Shaping a minibinder against YtxJ

The target was the bacillithiol system protein YtxJ from Gemmatimonadaceae, or possibly one domain of it. The binder was a helical miniprotein of 71 residues.

Target sequence: MQQLTSADDYDTLRELPLVLVYKHSSRCPISLIAYQEVAQLEEHHPDIPVFLVDVIDSRPVSRHVANETGVVHHSPQLILLVRGEPVWAVSHFDVRADELGGRLEALVG

Starting binder sequence: NEEFEEEYEDLTEEEVEEILRYWIRLYFRAKRELKRHENDEMAELWRMVYEEVKSRLKFYSILLEEFEEEQ

Computed backbone of the complex, before any changes:
């Protein structure tokens, strides 16, 4: 996963056809579980870029994402963007590689 | 001040009630996962997750009590 550290990077990358934005907290054990799920998702779908926002170290970027998407901030949280528009967002234990992989395949299929 | 990065500032009593109901659901999911993983290499991580969810429940329970005390 590539890390976003500025709002300008987010503004540039959100225009891609499909982007996953993953909000992560290194201080939260729930995020450690979700990180493993997102890593599996990335491994199985390497053609869909995944960008990580560290909600502690890059708090302004995390707030910028919430403001631009209208998605209420959670951590961990995975957001699917289609040309900048949030199609779905899942948080905490709903970040699951097997289920989300199926949703991604249905979307692109 | 551990995990208020969830941006729940300036909450109403009703919003706190909704958040608390959500974390109650997460508590039962974490409890199931802890039991499911009790004998594998993820056991300690799921124990840490379970304790974090309980801490979040405690926080929102106290916050709700504060709204009720101001009545």
């Amino acid at each position: 996963m590539q890390q976003l550290t500025s709002a300008d990077d987010y503004d540039t990358l959100r225009e891609l056809p499909l982007v996953l934005v993953y909000k992560h907290s290194s201080r939260c054990p729930i995020s450690l579980i979700a990180y493993q799920e997102v890593a599996q998702l990335e491994e199985h779908h390497p053609d869909i870029p995944v960008f990580l926002v560290d909600v502690i170290d890059s708090r302004p970027v995390s707030r910028h994402v919430a403001n631009e998407t209208g998605v209420v901030h959670h951590s961990p949280q995975l957001i699917l963007l289609v040309r900048g528009e949030p199609v779905w967002a899942v948080s905490h234990f709903d970040v699951r590689a097997d289920e989300l992989g199926g949703r991604l395949e249905a979307l692109v299929g | 001040n551990e995990e208020f990065e969830e941006e729940y500032e300036d909450l109403t009593e009703e919003e706190v009630e909704e958040i608390l109901r959500y974390w109650i659901r997460l508590y039962f999911r974490a409890k199931r996962e802890l039991k499911r993983h009790e004998n594998d290499e993820m056991a300690e991580l799921w124990r840490m997750v379970y304790e974090e969810v309980k801490s979040r429940l405690k926080f929102y329970s106290i916050l709700l009590e504060e709204f009720e005390e101001e009545q």

The site on the target combined a largely nonpolar helical patch (Pro29, Ile30, Leu32 and Ile33) with several loops, which carried Cys28, the stretch from Val72 to Ser75, and His92, Phe93 and Asp94. At the start, the binder's first helix reached the target's Ser25 and His73, its second lay against His92 and Phe93, and its third covered the helical patch.

All structures here were computed, and every binding outcome was judged from those models rather than measured. Each trial altered the reference, meaning the best design so far, and was compared with it.

Trial 1 changed Trp46 to Tyr in the binder's third helix, where the tryptophan packed against the target's Ile33 and Phe93. The change was predicted to impair binding. The variant could not be placed on the target with confidence. Tyrosine offers a smaller ring and a polar hydroxyl, so it may have covered this nonpolar surface less well in the otherwise unchanged binder.

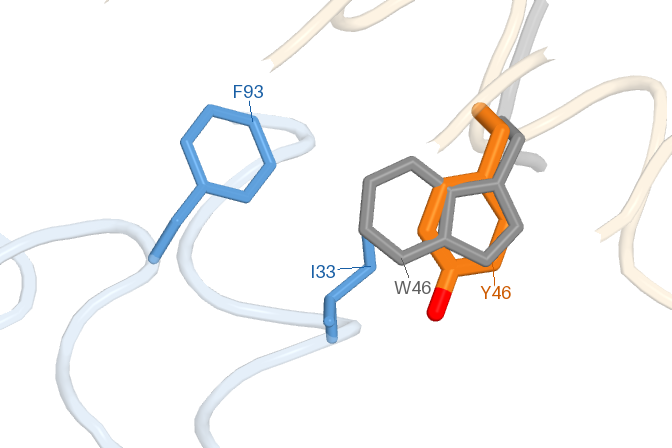
Trp46 to Tyr is shown beside Ile33 and Phe93, with the old side chain in gray, the new one in orange and the target's residues in blue. Here and below, any dashes link polar atoms that lie close in one sampled model; some don't hold up in repeat predictions, and the text doesn't count them.

Trial 2 changed Ile19 to Tyr in the second helix, where isoleucine had no consistent contact with the target. Predicted affinity stayed about the same, and the reference was kept. The longer tyrosine packed against the target's Val72 and His74 and formed a hydrogen bond with the backbone of His73, while the binder's Glu7 also gained a hydrogen bond to His73. New contacts did not automatically make a better design.

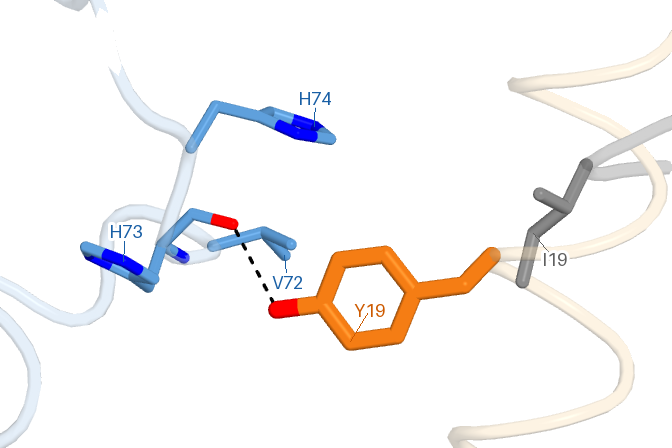
Ile19 to Tyr is shown with the target's Val72, His73 and His74.

In trial 3, the binder's Trp23, which rested on the target's Ile30 and His92 from the second helix, was changed to Ser. Predicted affinity fell, and no reliable bound arrangement emerged. Serine is far too small to replace an indole ring, so lost packing was a plausible cause in this setting.

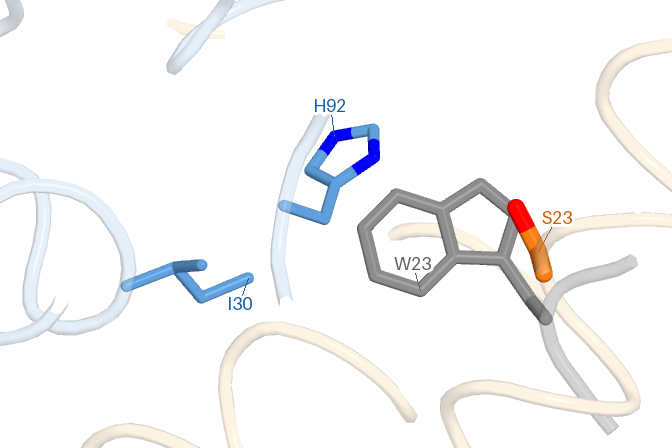
Trp23 to Ser is shown with the target's Ile30 and His92.

Trial 4 changed Arg56 to Met in the third helix. The arginine only grazed the target's Cys28. The substitution was predicted to impair binding, and the model of the complex became uncertain. So faint a contact did not explain the result, though the arginine's charge may have helped to support the binder's own acidic helices.

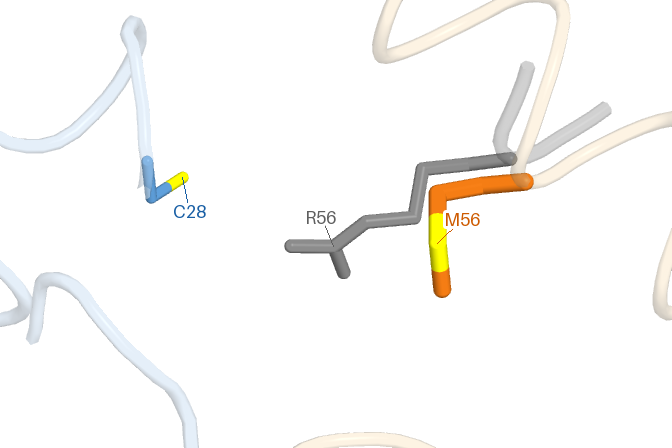
Arg56 to Met is shown near the target's Cys28.

Trial 5 combined Glu6 to Arg, Ile19 to Tyr and Asn39 to Gly. Glu6, in the first helix, brushed the target's His73, while Ile19 and the loop residue Asn39 had no lasting contacts. The set left predicted affinity essentially unchanged and was not kept. Arg6 packed against the target's Arg59 and made a backbone hydrogen bond with it, at the price of bringing like charges together. Tyr19 repeated its earlier contacts, and Gly39 made none. The binder's Glu7 gained hydrogen bonds to His73 and Ser75, its Glu3 traded a hydrogen bond to Ser25 for a salt bridge with Arg27, and its Glu52 lost contact with Ile30. Gains and losses may have cancelled.

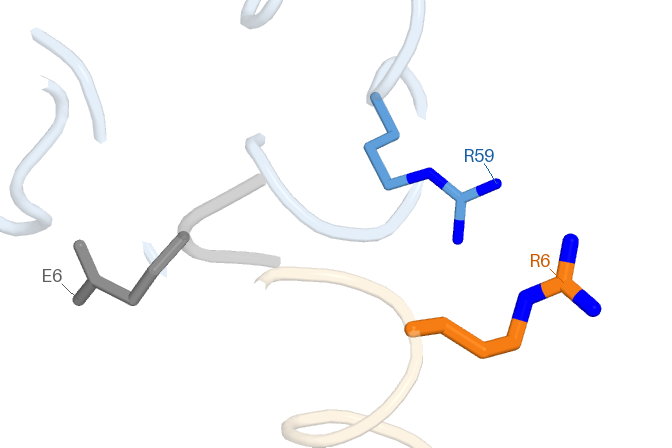
Glu6 to Arg is shown beside the target's Arg59, with the old binder laid onto the new pose.

Trial 6 changed Glu3 to Lys, Glu5 to Gln and Leu45 to Met. Glu3 had a hydrogen bond to the target's Ser25, Glu5 had no regular partner, and Leu45, in the third helix, packed against the target's Leu32 and Ile33. Together the changes were predicted to impair binding, and they yielded no dependable complex. A lysine near the target's Arg27 could have been repelled, or flexible methionine could have fitted less snugly than leucine, but the trial could not separate these possibilities.

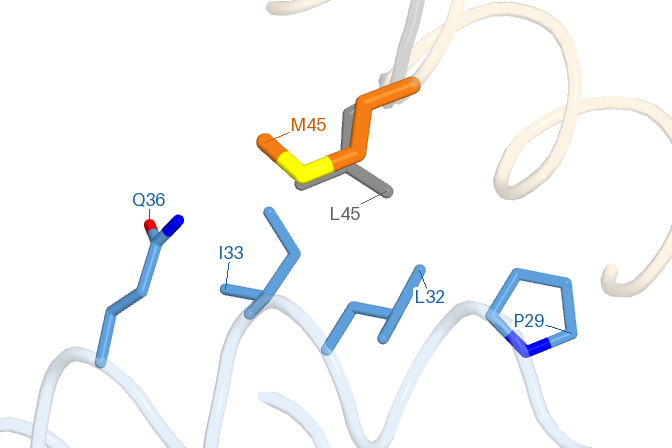
Leu45 to Met is shown with the target's Pro29, Leu32, Ile33 and Gln36.

Trial 7 paired Glu6 to Lys with Trp46 to Tyr, altering a light touch on the target's His73 and the packing against Ile33 and Phe93. Predicted affinity dropped, with the binder's position left in doubt. Tyr46 alone had done the same, so the result said little about Lys6 except that it provided no rescue.

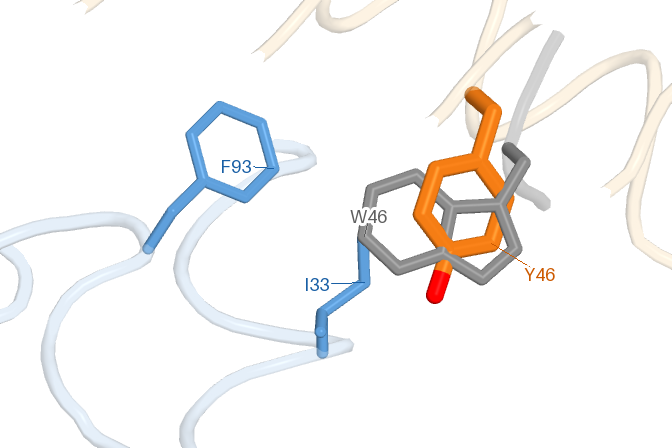
Trp46 to Tyr is shown with the target's Ile33 and Phe93.

Trial 8 changed Glu6 to Asp and Leu45 to Phe. The glutamate lay at the edge of the target's His73, and the leucine sat on Leu32 and Ile33. This pair was predicted to impair binding and gave no trustworthy pose. A rigid phenyl ring may have crowded the helical patch, or aspartate, which favors helices less than glutamate does, may have unsettled the first helix. Neither was tested alone.

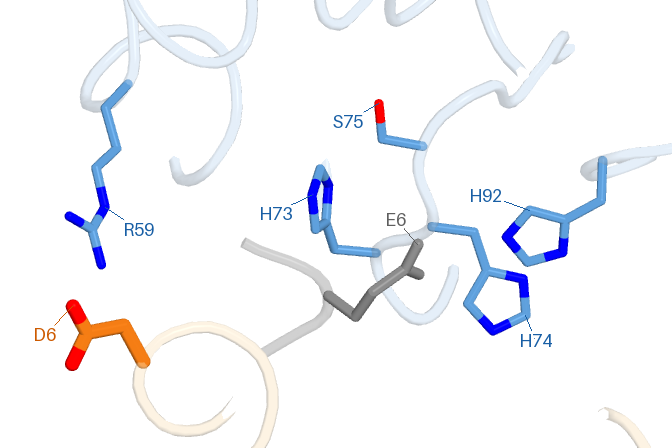
Glu6 to Asp is shown near the target's Arg59, His73, His74, Ser75 and His92, with the variant laid onto the earlier design's pose.

Trial 9 changed Glu52 to Leu in the third helix, where the glutamate packed against the target's Pro29 and Ile30. Predicted affinity fell, and the binder no longer settled convincingly on the target. Leucine might seem a natural match for these nonpolar partners, but its branched shape may have fitted poorly where glutamate's slender stem had lain.

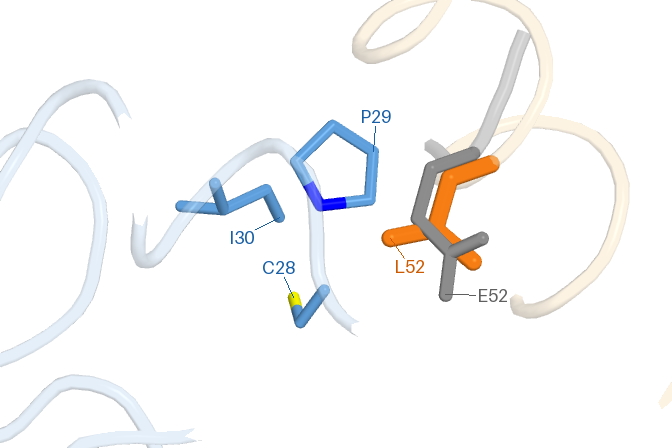
Glu52 to Leu is shown with the target's Cys28, Pro29 and Ile30.

Trial 10 changed Trp23 to Leu, again replacing the ring that lay on the target's Ile30 and His92. Binding was predicted to suffer, and the bound arrangement was uncertain. With serine and leucine both faring worse as single changes, nonpolar character alone appeared insufficient to replace the broad ring in this reference.

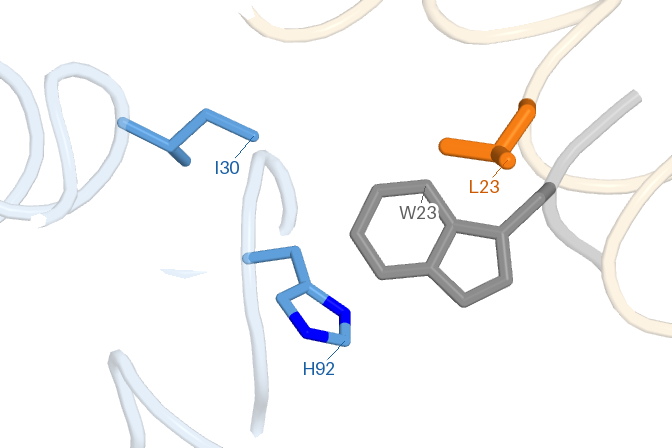
Trp23 to Leu is shown with the target's Ile30 and His92.

Trial 11 combined Glu5 to Asp, at a position with no stable contact, and Glu52 to Phe, at the position touching the target's Pro29 and Ile30. Predicted affinity held roughly level, so the reference stayed. Asp5 made no contact, while Phe52 kept both partners and added the target's Cys28. The charge at position 52 therefore seemed dispensable, and a flat ring may have suited this surface better than leucine had.

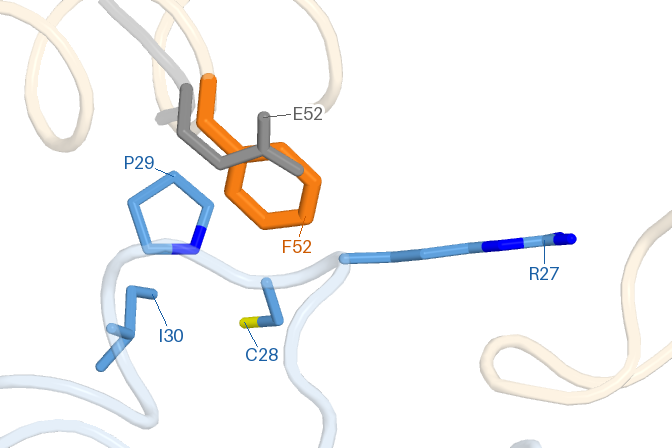
Glu52 to Phe is shown with the target's Arg27, Cys28, Pro29 and Ile30.

Trial 12 brought together Trp23 to Ser and Trp46 to Tyr, replacing the rings that packed against the target's Ile30 and His92 and against Ile33 and Phe93, respectively. Predicted affinity was about that of the reference, which was retained, even though each change alone had lowered it. Ser23 had no steady partner, Tyr46 kept the tryptophan's contacts, and the binder's Leu45 lost Leu32. In the first helix, Glu6 gained a backbone hydrogen bond to the target's Arg59, and Glu7 gained packing against Val55 and a hydrogen bond to His73. A small shift in pose may have compensated, but the contacts did not fully explain the result. Neither tryptophan was indispensable in every setting.

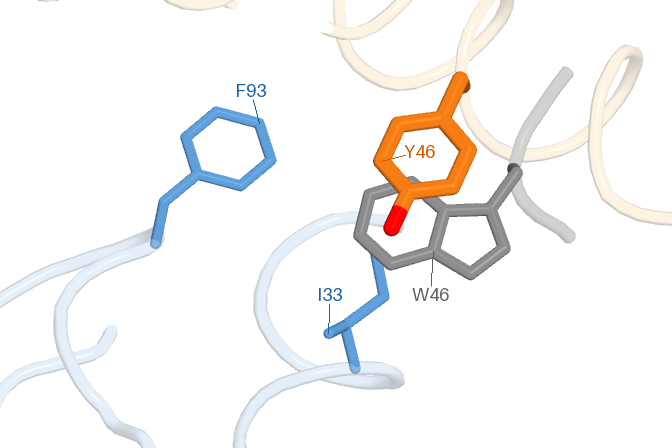
Trp46 to Tyr, made here alongside Trp23 to Ser, is shown with the target's Ile33 and Phe93.

Trial 13 changed Glu6 to Arg, Ile19 to Tyr and Val49 to Ala. Glu6 skimmed the target's His73, Ile19 had no steady contact, and Val49, in the third helix, packed against Pro29, Ile30 and Phe93. Predicted affinity rose, and all three changes passed into the new reference. Arg6 made a backbone hydrogen bond with the target's Arg59, Tyr19 again engaged Val72, His73 and His74, and Ala49 kept all of the valine's partners. The binder's Glu7 gained packing against Val55 and hydrogen bonds to His73 and Ser75, while its Glu3 lost the bond to Ser25. Trial 5 had included Arg6 and Tyr19 without a predicted gain, suggesting that the smaller, helix-favoring alanine let the binder seat better. That trial also carried Gly39, however, so the comparison did not isolate Ala49.

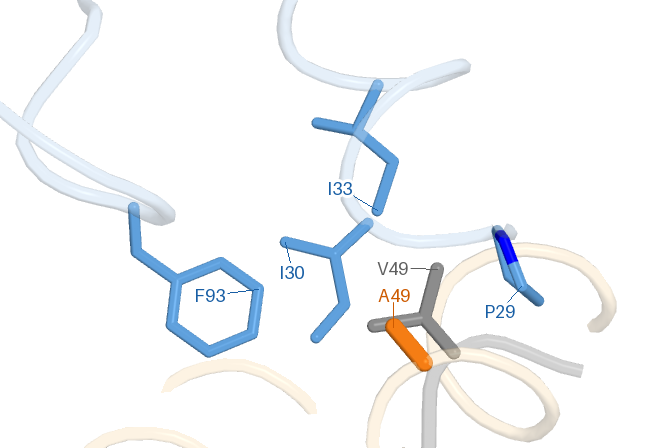
Val49 to Ala is shown with the target's Pro29, Ile30, Ile33 and Phe93.

Trial 14 changed Leu26 to Ile, Trp46 to Phe and Ala49 to Leu. Leu26, in the second helix, packed against the target's His92 and Phe93, Trp46 against Ile33 and Phe93, and Ala49 against Pro29, Ile30 and Phe93. Predicted affinity fell sharply, and no credible complex was obtained. All three positions bordered the target's Phe93, so the combination probably disrupted the fit around that ring. Leucine may have been too large at position 49, but no single change could be blamed.

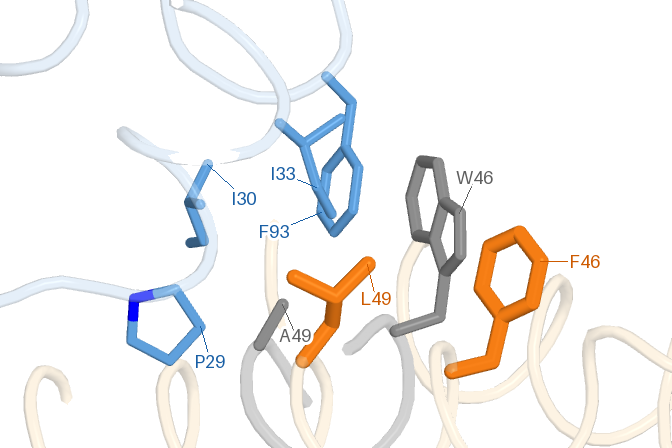
Ala49 to Leu and Trp46 to Phe are shown with the target's Pro29, Ile30, Ile33 and Phe93.

Trial 15 changed Tyr22 to Thr in the second helix. The tyrosine packed against the target's His74 and His92 and formed a hydrogen bond with His92. The change was predicted to improve binding, and the variant became the reference. Thr22 made only glancing contact with the histidines, and the binder's Glu9 lost a salt bridge with the target's Arg59. These losses did not account for the gain. Removing a bulky ring may have relieved crowding near the binder's Tyr19, which also lay against His74.

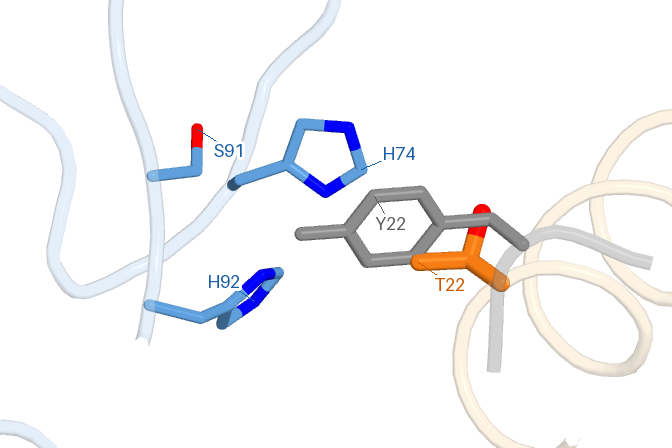
Tyr22 to Thr is shown with the target's His74, Ser91 and His92.

Trial 16 changed Asp40 to Ser and Met42 to Gln, both in the loop between the second and third helices. Asp40 had no persistent contact, and Met42 packed against the target's Gln36. Predicted affinity rose, and both changes were kept. Ser40 stayed clear of the target, whereas Gln42 formed a hydrogen bond with Gln36. An amide probably suited that polar neighbor better than methionine did, although the serine could also have contributed through the shape of the loop.

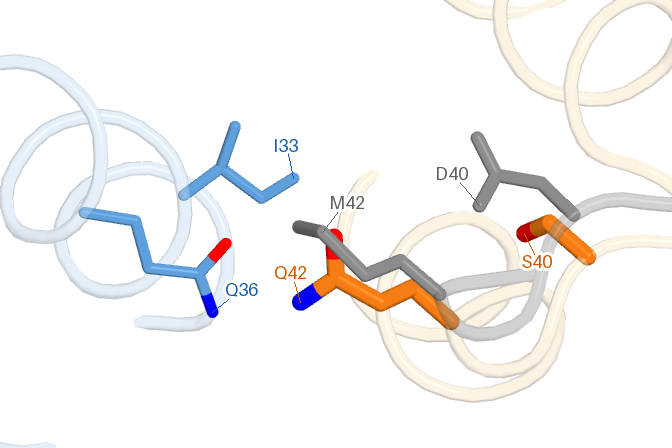
Met42 to Gln and Asp40 to Ser are shown near the target's Ile33 and Gln36.

The design from trial 16 was the best overall, with a confidently modelled interface and a predicted affinity far above that of the start. It carried Glu6 to Arg, Ile19 to Tyr, Tyr22 to Thr, Asp40 to Ser, Met42 to Gln and Val49 to Ala.

Final binder sequence: NEEFEREYEDLTEEEVEEYLRTWIRLYFRAKRELKRHENSEQAELWRMAYEEVKSRLKFYSILLEEFEEEQ

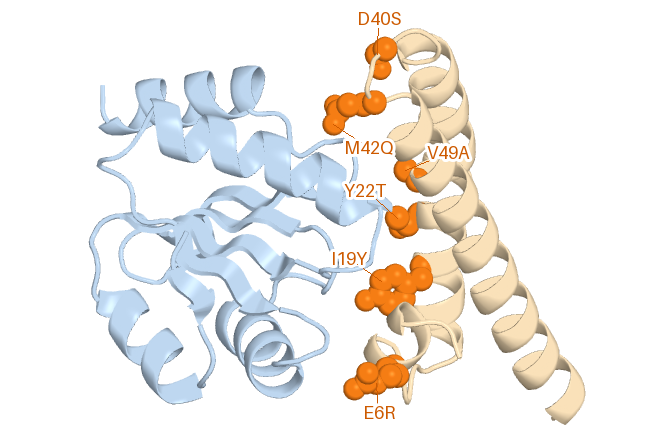
The whole final complex is shown with the target in pale blue, the binder in pale orange and the side chains that differ from the start as orange spheres.

The predictions favored a closely fitted nonpolar center over the target's Pro29, Ile30, Ile33, His92 and Phe93. On the binder, this meant broad aromatic rings at positions 23 and 46, leucines at 26 and 45, and small alanines at 30 and 49. Position 52 accepted glutamate or, in a paired change, phenylalanine. Around that center, the favored design offered polar partners: the binder's Glu3 for the target's Arg27, Glu7 for His73 and Ser75, Tyr19 for the His73 backbone, Arg29 for Asp94 and the Phe93 backbone, and Gln42 for Gln36. Arg6 made a backbone hydrogen bond with the target's Arg59, and with Tyr19 present, the smaller threonine was preferred to tyrosine at position 22.

The predictions argued against shrinking either tryptophan on its own, placing leucine at 52, replacing Arg56 with methionine, or reshaping several side chains around the target's Phe93 at once. Overall, they favored side chains sized to fit together, with polar groups matched at the rim, over simply adding bulk or contacts.